Client: The target is a DUF4945 domain-containing protein from Bacteroides: MLLAVLSLSSCYDRSVLDDKGLNYFMPIAENVQYTQDNATVTLTWKIPTEVPEEFIRPIAVQIQVVENDIYRDRITLVNEETSHAFTIDPAKKYRYIVKLVGTFTGDAQETGRTSSVTSKGVIIKIE

The starting antibody Fv, with heavy (HC) and light (LC) chains each numbered sequentially, is: VH: QVQLQESGPGLVAPSQSLSITCTVSGFSLIYATINWVRQPPGKGLEWLGMIFADGHTHYNSALKSRLSISKDNSKSQVFLKMNSLHTDDTARYYCARRRNRALEYWGQGTTLTVSS VL: DIVLTQSPASLSASVGETVTITCRASGNIKNILAWYQQKQGKSPQLLVYYADNLKDGVPSRFSGSGSGTQYSLKINSLQPEDFGSYYCQHSVKSPKTFGGGTKLEIK

Computed backbone of the complex, before any changes:
Amino acid sequence: MLLAVLSLSSCYDRSVLDDKGLNYFMPIAENVQYTQDNATVTLTWKIPTEVPEEFIRPIAVQIQVVENDIYRDRITLVNEETSHAFTIDPAKKYRYIVKLVGTFTGDAQETGRTSSVTSKGVIIKIE
Amino acid sequence: QVQLQESGPGLVAPSQSLSITCTVSGFSLIYATINWVRQPPGKGLEWLGMIFADGHTHYNSALKSRLSISKDNSKSQVFLKMNSLHTDDTARYYCARRRNRALEYWGQGTTLTVSS
Amino acid sequence: DIVLTQSPASLSASVGETVTITCRASGNIKNILAWYQQKQGKSPQLLVYYADNLKDGVPSRFSGSGSGTQYSLKINSLQPEDFGSYYCQHSVKSPKTFGGGTKLEIK
Repeated sequence: MLLAVLSLSSCYDRSVLDDKGLNYFMPIAENVQYTQDNATVTLTWKIPTEVPEEFIRPIAVQIQVVENDIYRDRITLVNEETSHAFTIDPAKKYRYIVKLVGTFTGDAQETGRTSSVTSKGVIIKIE
Repeated sequence: QVQLQESGPGLVAPSQSLSITCTVSGFSLIYATINWVRQPPGKGLEWLGMIFADGHTHYNSALKSRLSISKDNSKSQVFLKMNSLHTDDTARYYCARRRNRALEYWGQGTTLTVSS
Repeated sequence: DIVLTQSPASLSASVGETVTITCRASGNIKNILAWYQQKQGKSPQLLVYYADNLKDGVPSRFSGSGSGTQYSLKINSLQPEDFGSYYCQHSVKSPKTFGGGTKLEIK
């Protein structure tokens, strides 16, 4: 049965649609790159030095895994990590979507905001 | 380097309005939360209010009917406005940048005297 | 509004002594408490954030502690530059009230 494939594409920009305040409010991960050693793909990125002060530190990093154009997985790193390694099948095509997630401090939530904001996704394709 | 500097009228008559400008440099207001604090001569610190990075404001509940905080991100300026001044509003007025839910960087302050 | 009560209001001590200043909150402030030092004629300076985190560059003879409604700033082995006024402030919710201050004077 041929389901599911198209639903992954519609999820990539959810952070922009959910933002009640300024649309740039959560900056994107910087300098997203990868290296590959056989079946091991290592992503690296930088977390911007300036993020809105109303977010709790550490900033979380969310990585969506797309295999052969099908959403496969999403991982969340909660300690401001700047790298993560994946094992891949070299016969398949991979891309990753890297997002930063900001959770508001409790006092900032008193203004009627949502509890968190997700950045735009930075897409990196493994060739 | 992070800097904040307040500028205001110095002397104002009772019942009039105050406008103080906080000019910042070394950081972008787009990401910063700015607080206003005052200190009457010989007395302690009093929190007046704050403006979050996205422009939402909170005020000291005892003063909020008279206070307004706004900003212009492109000019790197934050504004404190206070109406219906009393002599009790005589104080040194500070702006300060929040980091880690504390006031890490302070301006030098500007003195307001409310006198006939 | 949460009220912060600092004690003592003033304190005399000699260089080399250890002193403790307390800050009591009228409600739980969840360790979201800062300590500031203010020397005469100067702006306040942050010492401690989140109750027990020392700001970079602050001497290690300063330390903060506490939880819930009871908090303290301890200064070990006082130096001449430590004399001045000290304030606590909570930031758990608005208004972000200050304590009444503690004046630390040389004996």

Consultant: Every structure here is computed, and every effect comes from judging a predicted interface rather than from measurement.

Client: The first design swaps HC R99F and HC R101K. In CDR-H3, R99 forms a salt bridge with target E53, while R101 bridges to target D107 and touches T105. What happens?

Consultant: Predicted binding is greatly reduced, and no reliable pose emerges. Phenylalanine cannot pair with an acid, and lysine offers fewer hydrogen bonds than arginine, so either swap could be responsible. The start remains our reference.

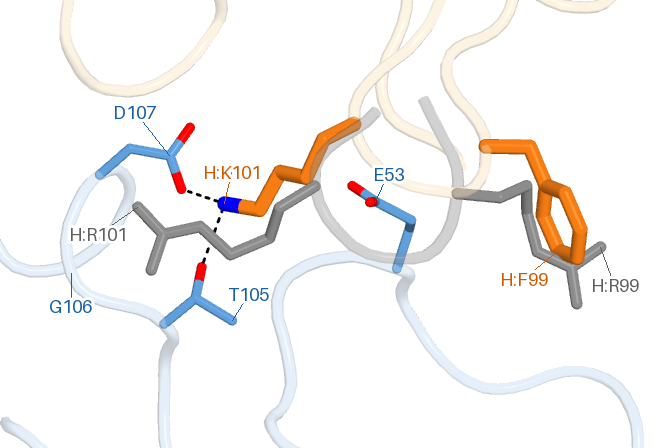
HC R99F and R101K near target E53, T105 and D107, with old side chains gray, new ones orange and the target blue. Only one of the repeated predictions is pictured each time, with dashes for its possible hydrogen bonds; some don't hold up in repeat predictions, and the text doesn't count them.

Client: What about HC Y31K with HC R99K? Y31, in CDR-H1, rests against target E50, V51 and P52 and makes a backbone hydrogen bond with E53, R99's partner.

Consultant: This design is predicted to bind worse. HC K31 hydrogen-bonds to target E50's backbone but loses V51 and the E53 bond, while HC K99 only grazes E53. Keeping a positive charge apparently doesn't guarantee keeping a salt bridge.

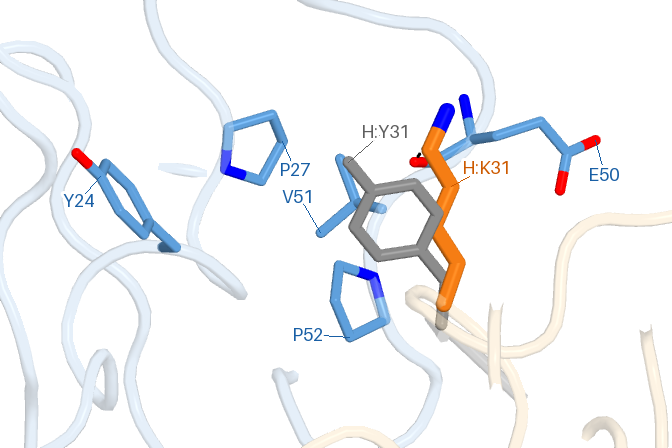
HC Y31K beside target E50, V51 and P52.

Client: And HC Y31N with HC D54F? D54, in CDR-H2, touches target F25 and bridges to R113, but lies near the like-charged E54.

Consultant: The predicted effect is positive, making this the reference. HC N31 keeps tyrosine's contacts. HC F54 nestles among target Y24, F25, P52, E54, F55 and F104, and its backbone hydrogen-bonds to E54. HC T33 and R98 also gain contact with target E53. Filling an aromatic patch and removing repulsion probably outweigh the lost salt bridge, though neither swap is tested alone.

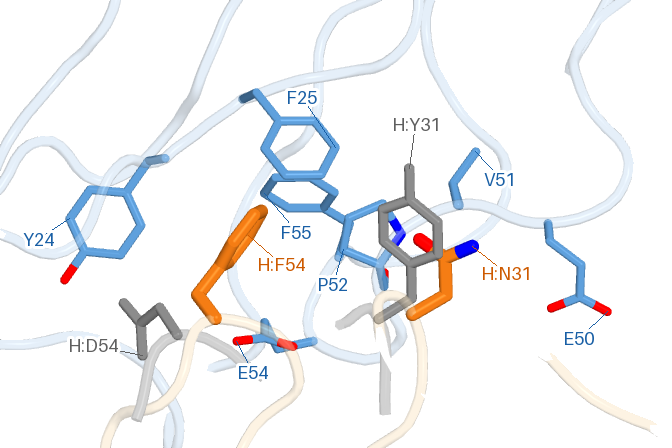
HC D54F and Y31N with target Y24, F25, P52, E54 and F55.

Client: Next is HC F54V, in that patch, with LC K96R. K96, in CDR-L3, forms a salt bridge with target D107.

Consultant: The pair is predicted to be severely damaging, leaving no trustworthy pose. Valine may be too small for the patch, and arginine's broader tip may fit poorly beside target D107.

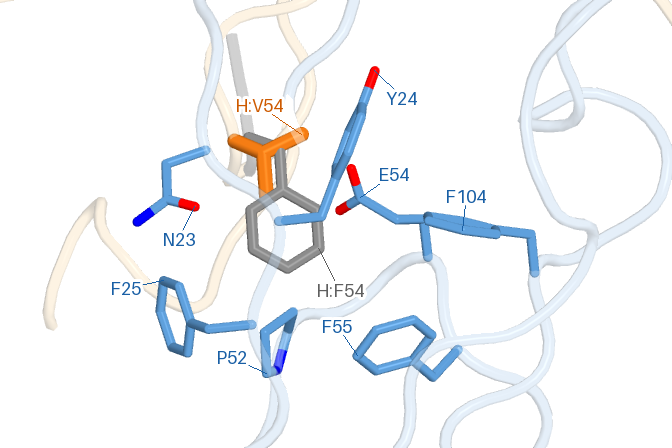
HC F54V laid onto the reference pose, among target Y24, F25, F55 and F104.

Client: Suppose LC K96R comes with HC R101N instead? Both original residues pair with target D107.

Consultant: Expect a much weaker binder; the prediction cannot place it reliably. Asparagine is short and neutral, so it cannot replace that salt bridge. Still, LC K96R appears in both this design and the previous one, and may share the blame.

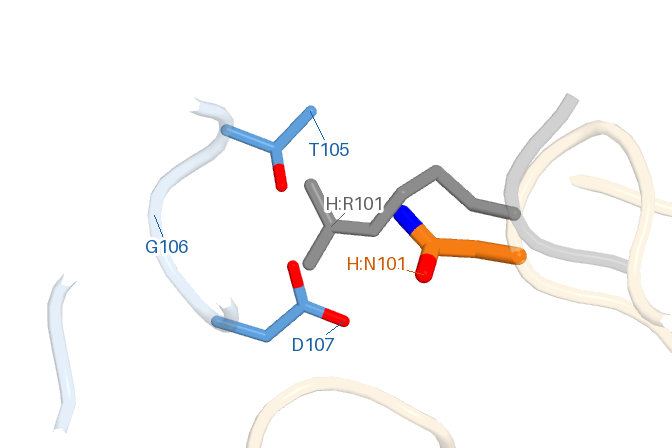
HC R101N near target T105, G106 and D107.

Client: How do HC I30Y and HC R98K fare? I30 leans on target F25, and R98 bridges to both E53 and D107.

Consultant: Predicted binding drops sharply, with no dependable pose. Arginine's forked tip can engage two acids, which lysine probably does less well. Tyrosine might also crowd target F25.

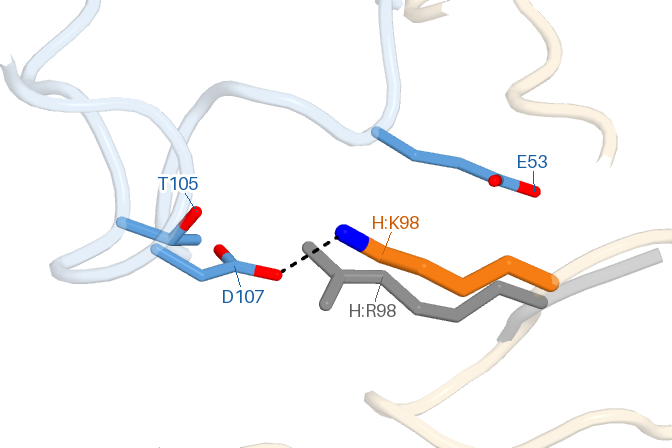
HC R98K with target E53, T105 and D107.

Client: Then HC A32I and HC G55A? A32 just brushes target E53, and G55 just brushes target L22.

Consultant: The predicted effect is strongly negative. Both new residues remain marginal contacts. HC H56 gains a hydrogen bond to target A108's backbone, but HC T33 loses packing against target E53, and HC A53 against P52. Added bulk may nudge the loops, though these modest changes hardly explain so large a drop.

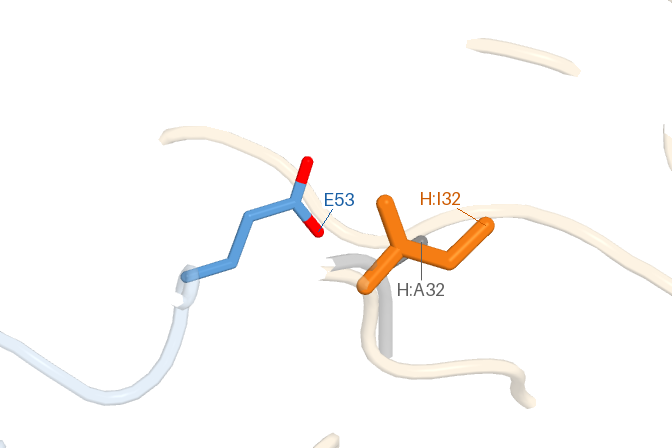
HC A32I beside target E53.

Client: What of HC H56I with LC K93S? H56 hydrogen-bonds to target Y24 and R113, whereas K93 hardly reaches target D107.

Consultant: Predicted binding is reduced. HC I56 lies against target L22 and E110, LC S93 stays peripheral, and HC T33 and A53 again lose packing. Isoleucine's side chain cannot form histidine's hydrogen bonds, which seems the likelier cost.

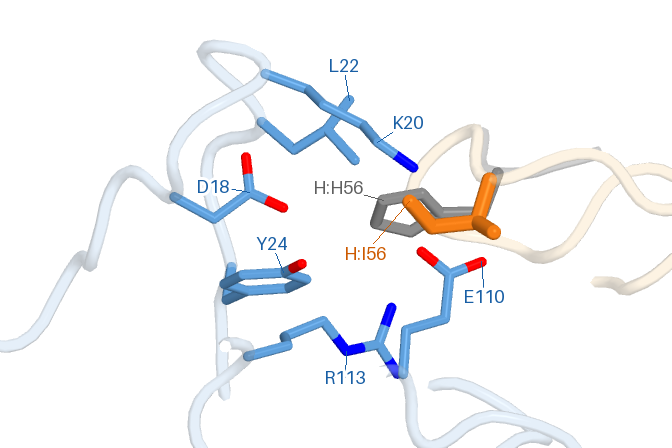
HC H56I among target D18, L22, Y24, E110 and R113.

Client: Consider HC I30T and HC F54L. I30 touches target F25, at the aromatic patch that F54 occupies.

Consultant: This is predicted to bind far worse, and its placement is uncertain. Leucine is hydrophobic but lacks a flat ring, and threonine offers less nonpolar surface than isoleucine. Both could loosen the hold around target F25.

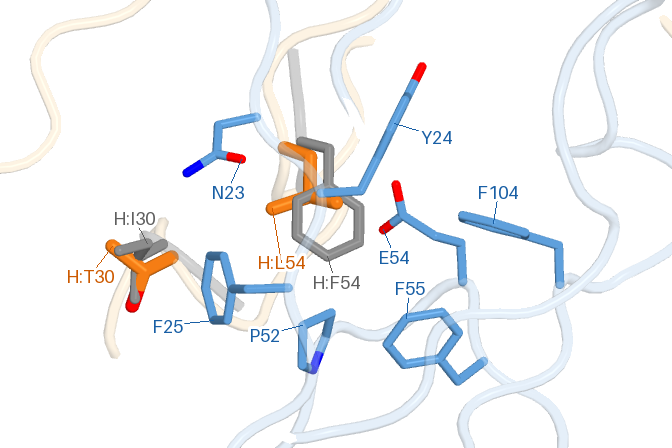
HC F54L and I30T laid onto the reference pose, near target Y24, F25 and F104.

Client: And HC F52S with HC R98Y? F52 sits against target E54, D107 and A108, while R98 links target E53 and D107.

Consultant: Together they are predicted to be highly damaging, and no credible pose results. Serine gives up a large packing surface and tyrosine gives up the charge, plausibly removing two supports around target D107.

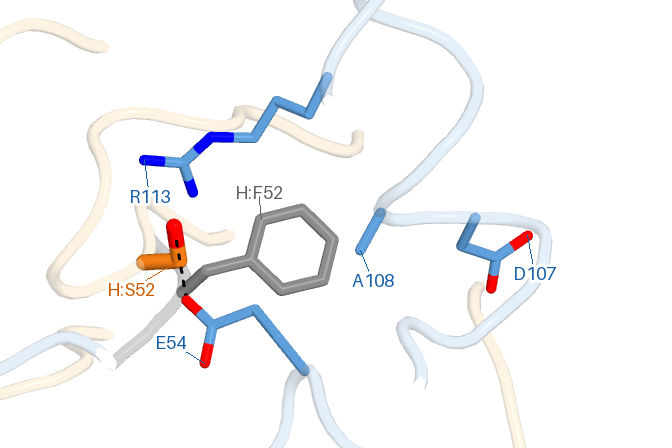
HC F52S near target E54, D107 and A108.

Client: How about HC G55S and HC H58L? G55 skims target L22, and H58 hydrogen-bonds to target E110.

Consultant: Predicted binding is improved, so both swaps enter the reference. HC S55 only grazes target D19. HC L58 settles against target T111, as do HC F52 and H56, and the backbone of LC S94 now hydrogen-bonds to E110. HC R101 loses some packing on target D107. Closer packing around T111, on a short target helix, may explain the gain.

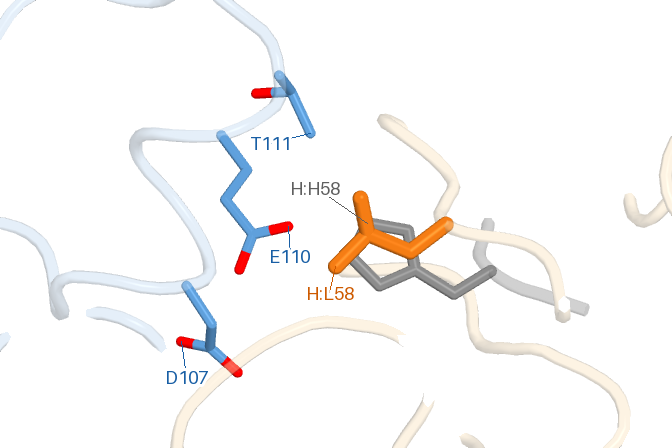
HC H58L beside target D107, E110 and T111.

Client: Now HC L58R and HC R97F? L58 has that target T111 contact, and R97 makes minimal contact with target E50.

Consultant: We should expect a far weaker binder, with no reliable pose. A long, charged arginine may not suit leucine's packing site. HC R97 lies at the base of CDR-H3, so its swap could also disturb the loop.

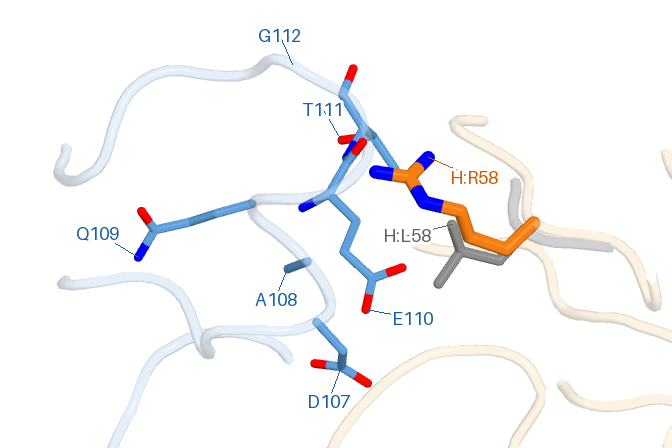
HC L58R laid onto the reference pose, near target D107, E110 and T111.

Client: What about HC L58E and HC R99E? L58 meets target T111, and R99 by now only skims target E53.

Consultant: The predicted effect is heavily negative, and the pose is unresolved. The new acids would approach target D107, E110 and E53, so repulsion is a reasonable inference.

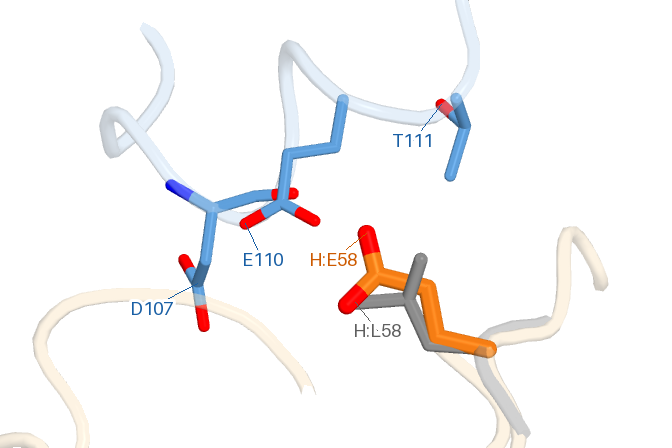
HC L58E laid onto the reference pose, facing target D107, E110 and T111.

Client: Take HC A53R with HC T57I. A53 touches target P52 and hydrogen-bonds through its backbone to E54; T57 scarcely meets target T111.

Consultant: Predicted binding is much reduced. HC R53 does form a salt bridge with target E54, and HC I57 stays peripheral. But HC N31 loses target V51, P52 and its backbone bond to E53. Arginine's bulk may displace CDR-H1, costing more than the bridge provides.

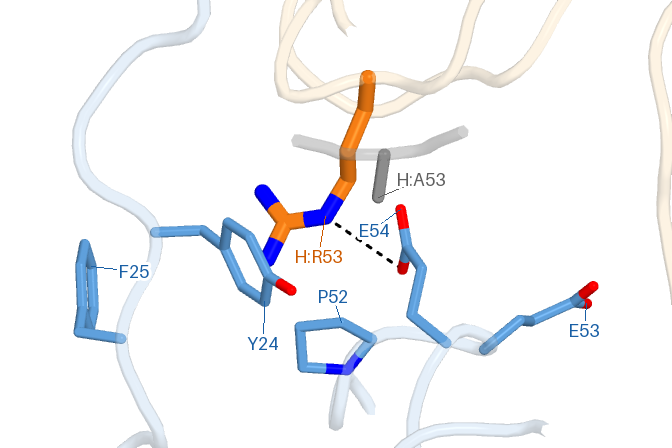
HC A53R near target P52, E53 and E54.

Client: And HC S55W with LC K96H? S55 has only a glancing contact with target D19, while K96 bridges to target D107.

Consultant: The pair is predicted to be advantageous and becomes the reference. HC W55 lies against target L22, and LC H96 keeps touching D107, with a hydrogen bond replacing the salt bridge. Tryptophan probably adds hydrophobic contact while histidine still satisfies the acid, but their contributions can't be separated.

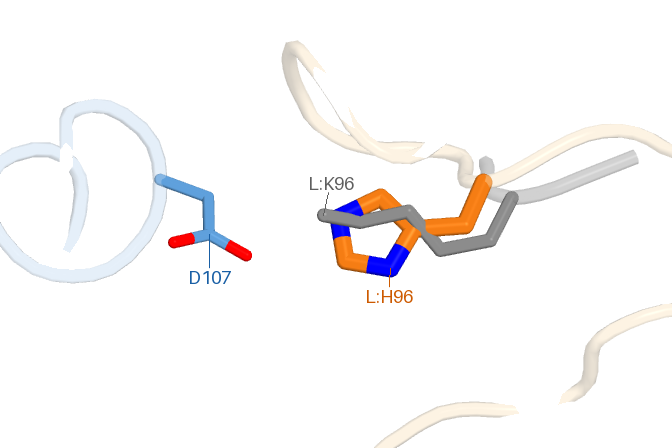
LC K96H beside target D107.

Client: What follows from HC R101K and LC S94G? R101 touches target T105 and bridges to D107; S94's backbone bonds to target E110.

Consultant: This design is predicted to bind much worse, and the pose shifts. HC K101 leaves target D107 and only brushes E53, while LC G94's backbone bonds to D107. HC N31 and T33 both lose hydrogen bonds to target E53. Arginine may anchor the orientation, although glycine's flexibility could also contribute.

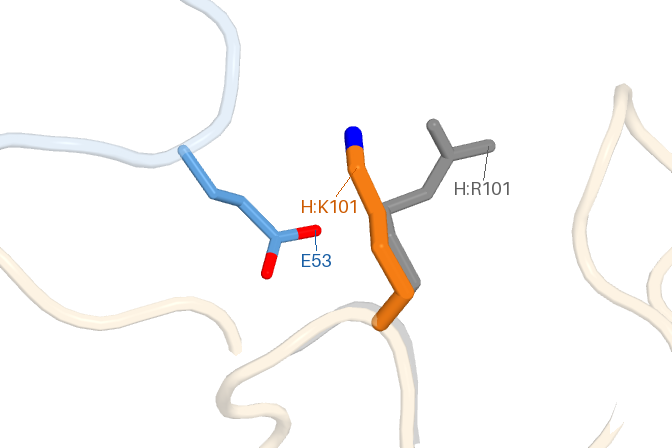
HC R101K near target E53, with the old binder laid onto the new pose.

Client: What about HC F52W and HC F54I? F52 contacts target E54, D107, A108 and T111, and F54 fills the aromatic patch.

Consultant: The predicted effect is strongly negative, with no convincing pose. Tryptophan may be too large for its site, and isoleucine, like valine and leucine, probably cannot replace the ring at HC 54.

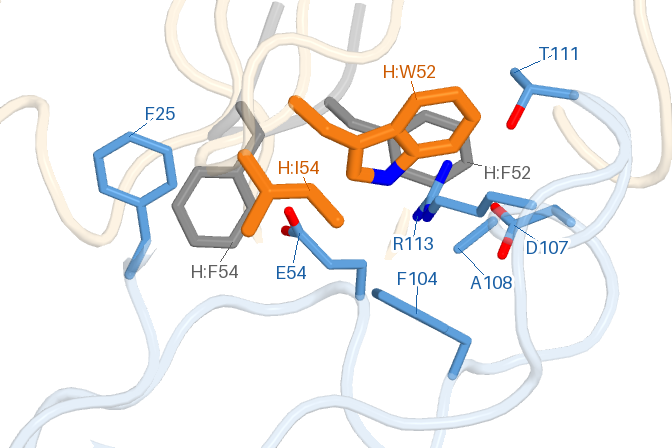
HC F52W and F54I with target F25, E54, F104, D107 and T111.

Client: Which design is best overall?

Consultant: The one carrying HC Y31N, D54F, G55W and H58L with LC K96H. Its modelled interface is confident, and it is predicted to bind far better than the start: VH: QVQLQESGPGLVAPSQSLSITCTVSGFSLINATINWVRQPPGKGLEWLGMIFAFWHTLYNSALKSRLSISKDNSKSQVFLKMNSLHTDDTARYYCARRRNRALEYWGQGTTLTVSS VL: DIVLTQSPASLSASVGETVTITCRASGNIKNILAWYQQKQGKSPQLLVYYADNLKDGVPSRFSGSGSGTQYSLKINSLQPEDFGSYYCQHSVKSPHTFGGGTKLEIK

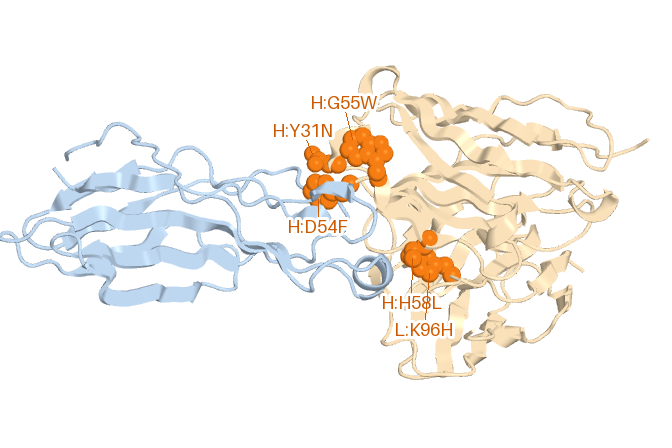
The final complex, with the target pale blue, the binder pale orange and side chains that differ from the start as orange spheres.

Client: So what does this target want from a binder?

Consultant: The predictions favor aromatic packing alongside well-placed partners for its acids. Phenylalanine at HC 54 covers the patch of target Y24, F25, F55 and F104. Phenylalanine at HC 52 and leucine at HC 58 meet the helix bearing target D107 and T111, and tryptophan at HC 55 reaches target L22.

They also favor arginine at HC 98, spanning target E53 and D107, and at HC 101, pairing with D107. Histidines suit the hydrogen-bonding positions HC 56 and LC 96. A small residue at HC 53 seems to leave room for HC N31's backbone bond to target E53.

They disfavor aliphatic replacements at HC 54, resizing HC F52, charges at HC 58, arginine at LC 96, and replacing the CDR-H3 arginines, even with lysine. Since every swap comes paired with another, each single-position preference remains an inference.